# Editing a minibinder against a lipocalin-like protein

The target is a lipocalin-like domain-containing protein from Actinomycetota.

Target sequence: MAIPPELLLGRWLHAHEEDTQDEMVFRPAAGKFPPARGRRGLDLKPDGSYAELRPGRDDRPEERAGRWTVEADDWLVVETESGASRRAMRIVAADGDAIVVRKPERE

Starting binder, the first baseline: MPESEREYVVRQARAYARYVIEEAEEDEYPEDEMRYLREVLEILEEGDGEIDEERLRALFREYPGYGRYIRESFEEYLALLRR

The predicted pose of the binder on its target:
Amino acid sequence: MAIPPELLLGRWLHAHEEDTQDEMVFRPAAGKFPPARGRRGLDLKPDGSYAELRPGRDDRPEERAGRWTVEADDWLVVETESGASRRAMRIVAADGDAIVVRKPERE
Amino acid sequence: MPESEREYVVRQARAYARYVIEEAEEDEYPEDEMRYLREVLEILEEGDGEIDEERLRALFREYPGYGRYIRESFEEYLALLRR
């Protein structure tokens, strides 16, 4: 099933409280979350640019720039600008209120 | 069976501690910092529907330089429990 890319756009934070054993849930950053400073996140922009949101070692929020695309209709692929990190996550669901992905598998 | 508001807050604090531990393990944090994080989780899990605030604050004073945001999030959880 092809996921419309417009459902992936925006700034998303990991709602780890909603994860299952095999799935990760992301919610819009503007939404309400239980306290959890240092949530990791994804910022997916229309031009294919990506920011990984994460805590820095000095407790300051940090963004790492990169690129994103959807491969094979349902794989969210993100890569940092340096190329040091590449992740592929199978999209289970996306509806504008959540992105749910499976953990990537190594091939 | 509905979870009480207090039980919900405690469960969220535990989930947060586990999340921080998992991310720190992935990033290969030093063992002394990992021990600190595991001790935070242990304190949260040993509480019976409560957070042992005195014990957690003592731990935070012992490790004032660790930068995981967990102290600030703990204060938010405590504020929710006092409401």

All structures and binding outcomes here are computer predictions, not measurements.

## Y19E and Y69E

Adding Y19E and Y69E to the binder should make binding weaker. In the baseline, Y19 on binder helix 1 packs against target H14 and H16 and hydrogen-bonds to the R40 backbone. Y69 on helix 4 rests on target R37, G38, P55 and D59. The new design has no reliable pose, perhaps because both rings are gone and an acid now faces D59.

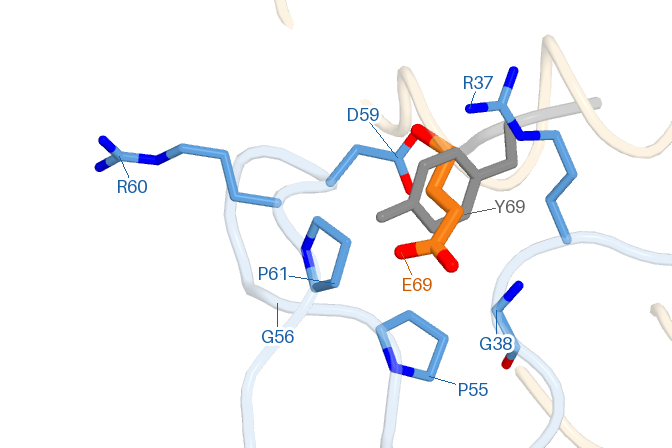
Y69E near target R37, P55 and D59, with the old side chain gray, the new one orange and target residues blue. In every panel, a dashed line is a polar contact in that particular model; the description keeps to bonds found in a majority of the models.

## Y16F and Y69D

Here's the takeaway for Y16F with Y69D: predicted binding deteriorates. Y16, on helix 1, packs on target A36 and hydrogen-bonds to the R37 backbone, which phenylalanine's side chain cannot do. D69 again puts an acid near target D59. Either edit could explain the uncertain docking.

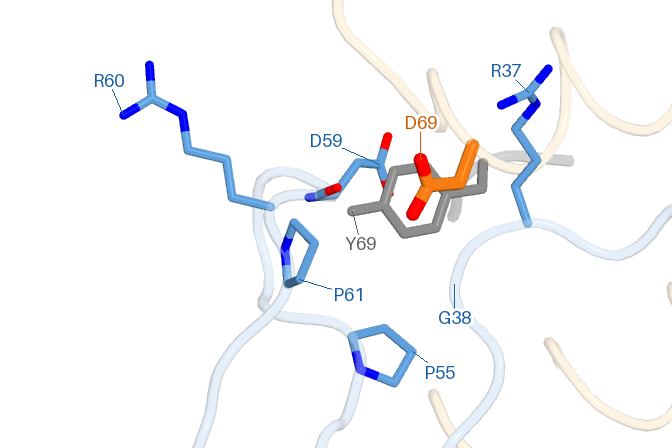
Y69D with target R37, G38, P55 and D59.

## G67A and S73A

Predicted affinity for G67A with S73A declines from the baseline. The binder's loop residue G67 only grazes target D59, while S73 on helix 4 hydrogen-bonds to the target's R37 backbone. No dependable pose emerges; the missing hydroxyl or a less flexible loop may be responsible.

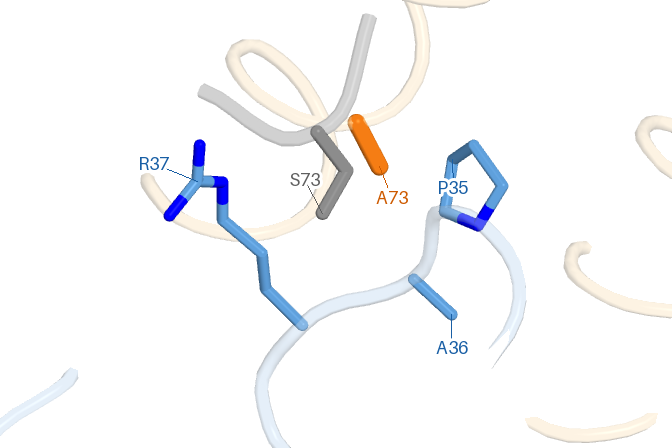
S73A beside target P35, A36 and R37.

## E26D

The modelled outcome of E26D is an essentially unchanged complex. E26 on helix 1 has no lasting target contact. The shorter aspartate forms a salt bridge with target R106, but that brings no evident gain, so the baseline stays.

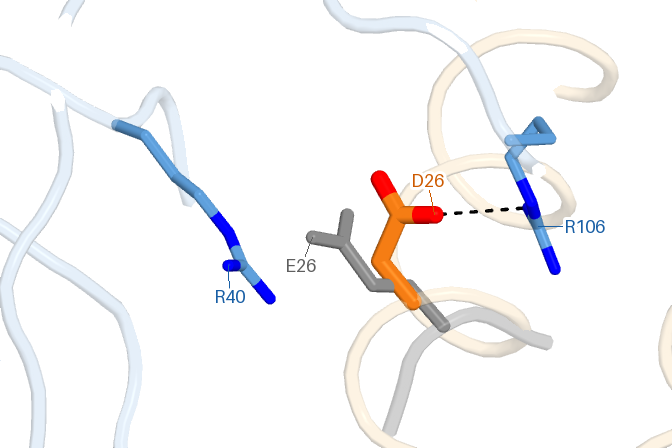
E26D with target R40 and R106.

## Y16F and S73A

One would expect the Y16F and S73A variant to bind more weakly than the baseline. Both edits remove hydroxyls that hydrogen-bond to the target's R37 backbone, and the model cannot place the binder with confidence. These bonds probably help anchor it, though their separate contributions are unknown.

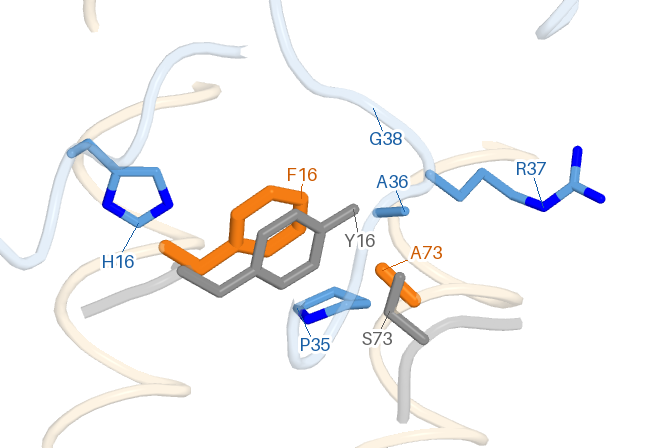
Y16F and S73A around target P35, A36 and R37.

## E26A and Y77W

Here's what E26A and Y77W do to this binder: predicted affinity stays about level. Position 26 holds no steady contact before or after. On helix 4, Y77 packs on target P35 and hydrogen-bonds to its backbone. Tryptophan keeps only the packing, suggesting that this bond is dispensable.

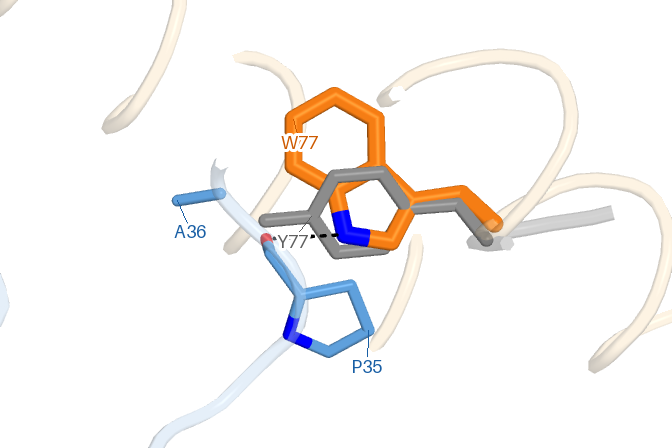
Y77W beside target P35 and A36.

## Y66N

Adding Y66N should make little difference to binding. Neither side chain at this binder loop position engages the target consistently, so there is little to lose.

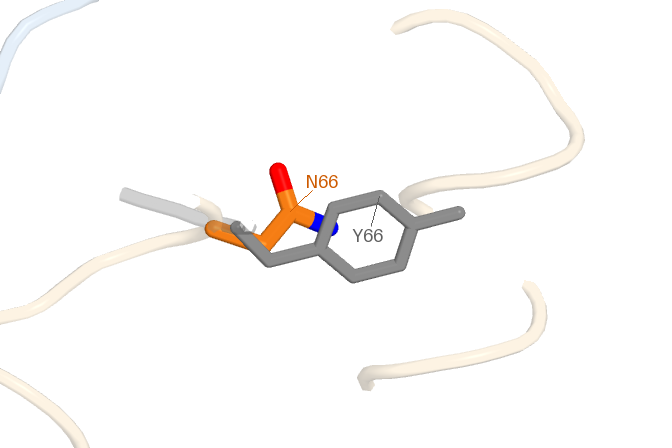
Y66N, with no target residue near enough to draw.

## Q12E and Y16F

The takeaway for Q12E with Y16F is that predicted binding worsens. Q12 on helix 1 lies against target E17 and P34, so glutamate may bring like charges together. Y16F also gives up its bond to the target's R37 backbone. The pose becomes unreliable, and neither edit can be singled out.

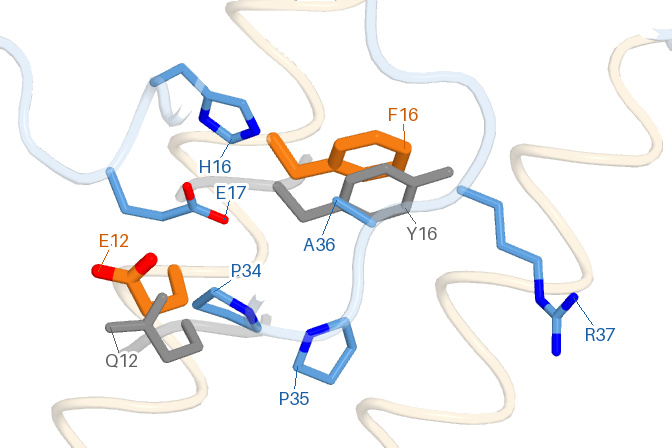
Q12E and Y16F with target E17, P34, A36 and R37.

## Y77L

Predicted affinity for Y77L shows no real departure from the baseline. Leucine loses tyrosine's hydrogen bond but still packs on target P35. An aromatic ring therefore seems unnecessary here.

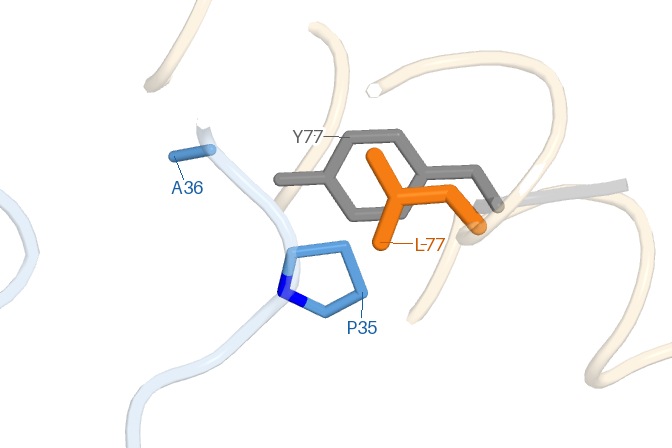
Y77L beside target P35 and A36.

## R68M

R68M leaves the modelled complex about as stable as before. R68, on helix 4, hydrogen-bonds to target D59 through its own backbone, whereas methionine only brushes that residue. Neither the bond nor the positive charge appears essential.

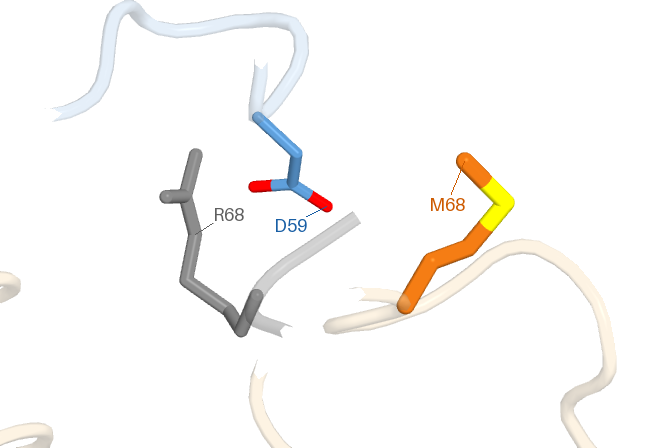
R68M near target D59, with the old binder overlaid on the new pose.

## Y77V

One would expect the Y77V variant to bind less tightly than the baseline. No trustworthy pose replaces the one with tyrosine against target P35. Since leucine and tryptophan are tolerated, valine may be too short to reach the proline, or its β-branching may suit the helix poorly.

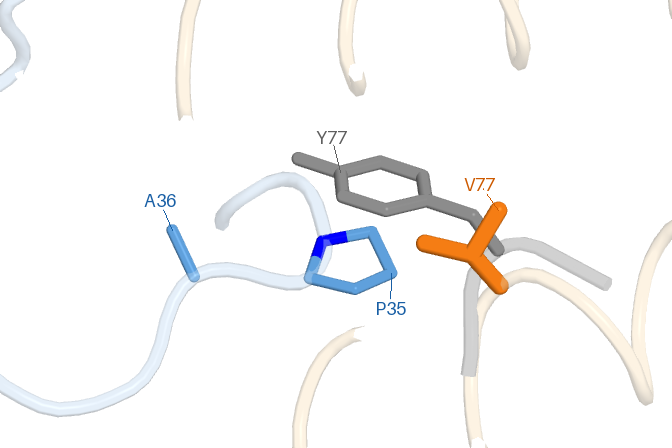
Y77V beside target P35 and A36.

## R68Q

Here's what R68Q does: it keeps predicted affinity roughly unchanged. Glutamine retains the hydrogen bond to target D59, as makes sense for a bond made by the binder's backbone.

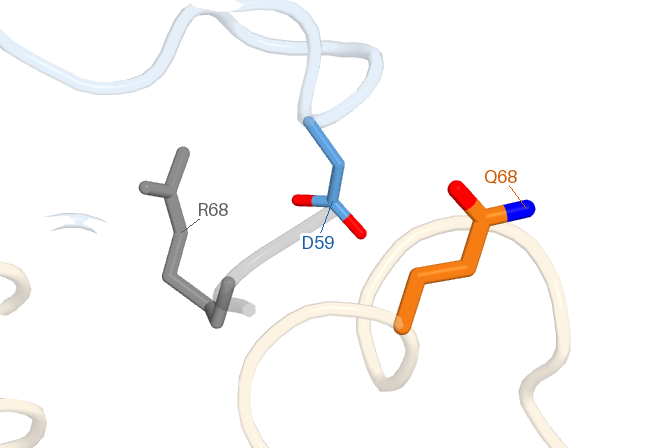
R68Q near target D59, with the old binder superimposed on the new pose.

## R68W and E72H

Adding R68W and E72H should leave binding much the same. W68 packs on target D59 in place of the backbone bond. H72, on helix 4, still packs on target R37 but loses glutamate's salt bridge, and binder E76 loses its bridge to R37 too. Either these bridges contribute little or the new packing offsets them.

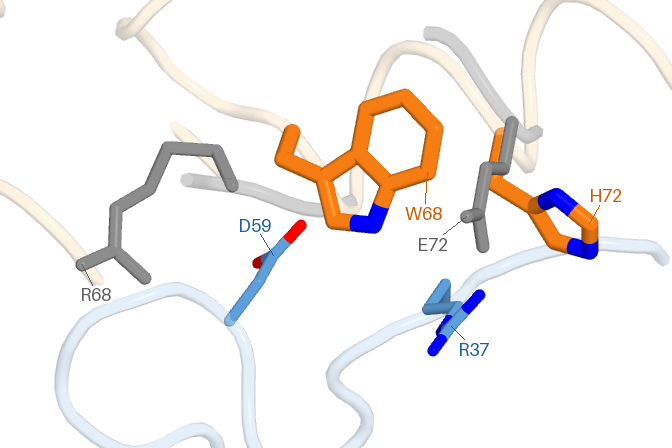
R68W and E72H with target R37 and D59, the old binder laid over the new pose.

## L80A

For L80A, the takeaway is that predicted binding holds steady. L80, late in helix 4, packs on target P35, and alanine lets that contact go. It appears to be a minor one.

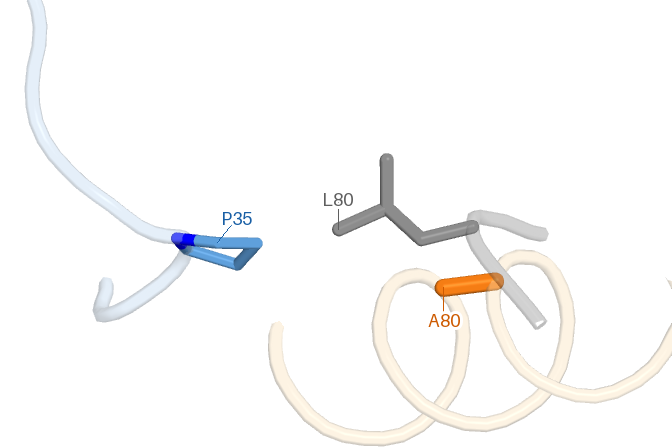
L80A near target P35.

## Y69I and Y77V

Predicted affinity for Y69I with Y77V falls below the baseline. The tyrosines that cover target P55 and P35 both become smaller, β-branched residues, and docking turns uncertain. Y77V does this on its own, so little can be inferred about I69.

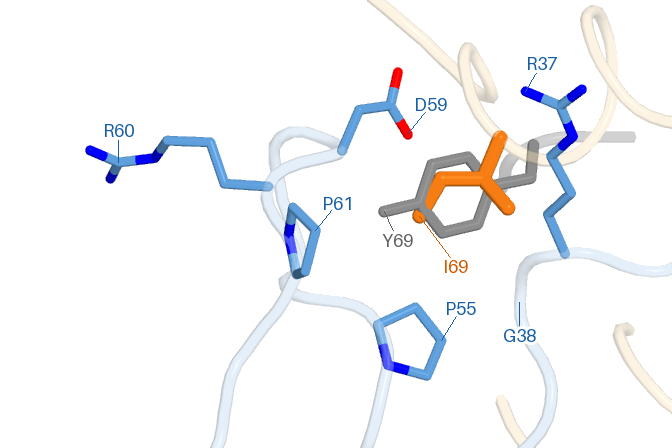
Y69I with target R37, G38, P55 and D59.

## Y8W and Y69K

The computed outcome of Y8W with Y69K is little change in stability. On helix 1, W8 packs on target P34, which tyrosine scarcely reaches. K69 leaves target G38 and P55, keeps R37 and D59, and adds a bond from its backbone to D59. Binder E26 also gains a salt bridge with target R40. Gains and losses may cancel, and the starting design remains the baseline.

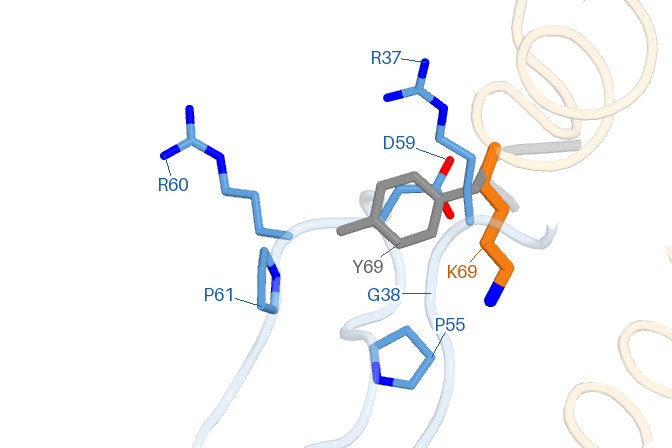
Y69K with target R37, G38, P55 and D59.

## S73T

One would expect the S73T variant to bind far more tightly than the baseline. Threonine preserves serine's hydrogen bond to the target's R37 backbone and adds packing on P35. Its extra methyl group plausibly fills a small gap while steadying the hydroxyl. This design becomes the baseline.

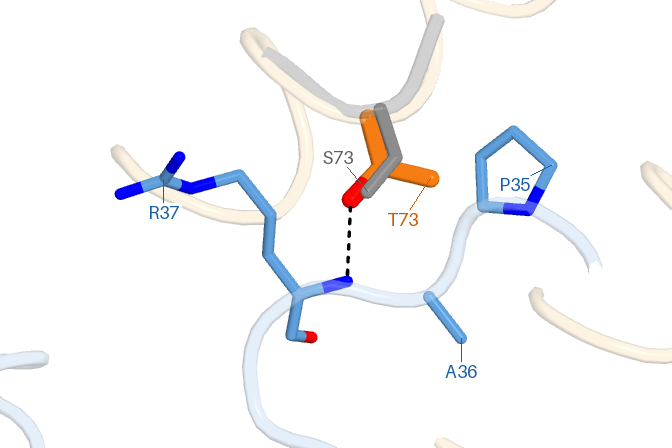
S73T beside target P35, A36 and R37.

## A15L and Y69N

Here's what A15L and Y69N do to the T73 baseline: they raise predicted affinity. On helix 1, A15 only skims target H16, whereas leucine packs on E17 as binder Q12 loses that contact. N69 gives up target G38 and P55 but still packs on R37 and D59. It also hydrogen-bonds with D59, through its own backbone and to that of D59.

A neutral amide may suit this acidic neighbor better than aspartate or glutamate would, but the credit cannot be divided between the edits. Both carry forward.

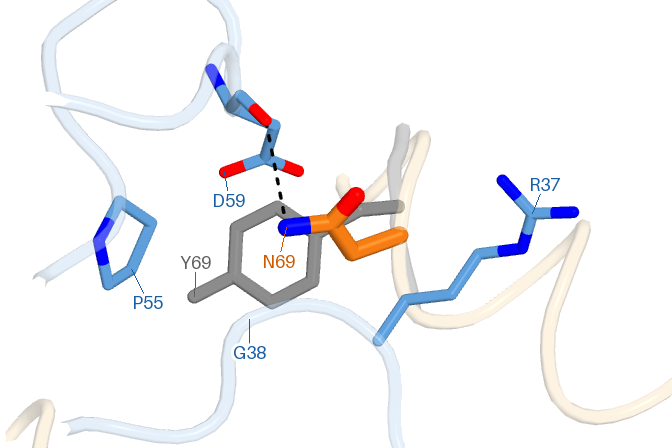
Y69N with target R37, G38, P55 and D59.

## Q12L and L44I

Adding Q12L and L44I should make binding tighter. Leucine packs on target P34 as glutamine does, perhaps offering a better nonpolar match. Position 44, on helix 2, has no steady target contact either way. Elsewhere, binder E23 gains a hydrogen bond from its backbone to target R40. These contacts do not reveal which edit matters, and both are kept.

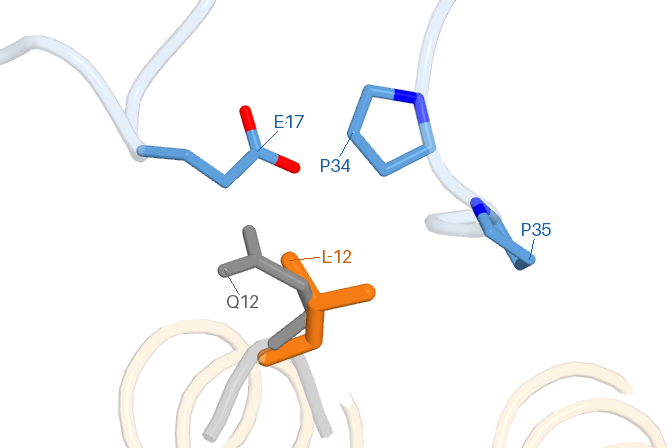
Q12L with target E17, P34 and P35.

## The resulting binder

The best design combines Q12L, A15L, L44I, Y69N and S73T. It has a confidently modelled interface and is predicted to bind far better than the start.

Final sequence: MPESEREYVVRLARLYARYVIEEAEEDEYPEDEMRYLREVLEIIEEGDGEIDEERLRALFREYPGYGRNIRETFEEYLALLRR

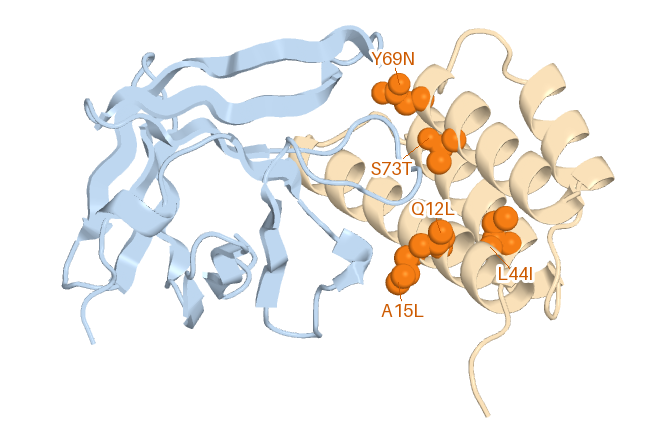
The final complex, with the target pale blue, the binder pale orange and the changed side chains as orange spheres.

## What this target wants

The predictions favor a binder whose helices 1 and 4 grip the target's loop from P34 to R40. Binder Y16 and T73 both hydrogen-bond to the R37 backbone, and every design that removes either position's hydroxyl fares worse, though always alongside another edit. Threonine at 73 is the clearest single gain, even though its packing on P35 does not persist in the final model.

Nonpolar surface suits the target's prolines. Binder L12 meets P34, and position 77 needs a sizeable side chain against P35: tyrosine, leucine or tryptophan, but not valine. Binder L15 covers target E17, while Y19 lies on H14, H16 and R39.

At binder position 69, the best design uses asparagine, and lysine is tolerated alongside W8. The predictions argue against acids at 12, 19 and 69, with the caution that each comes paired with a second edit.

Binder acids instead sit opposite target arginines: E23 with R40, D27 with R40 and R54, E33 with R57, and E72 and E76 with R37. Binder Y29 and P30 also pack on R57. Extra salt bridges alone do not promise better predicted binding, and binder positions 26, 66, 68 and 80 accept the substitutions tried with little effect.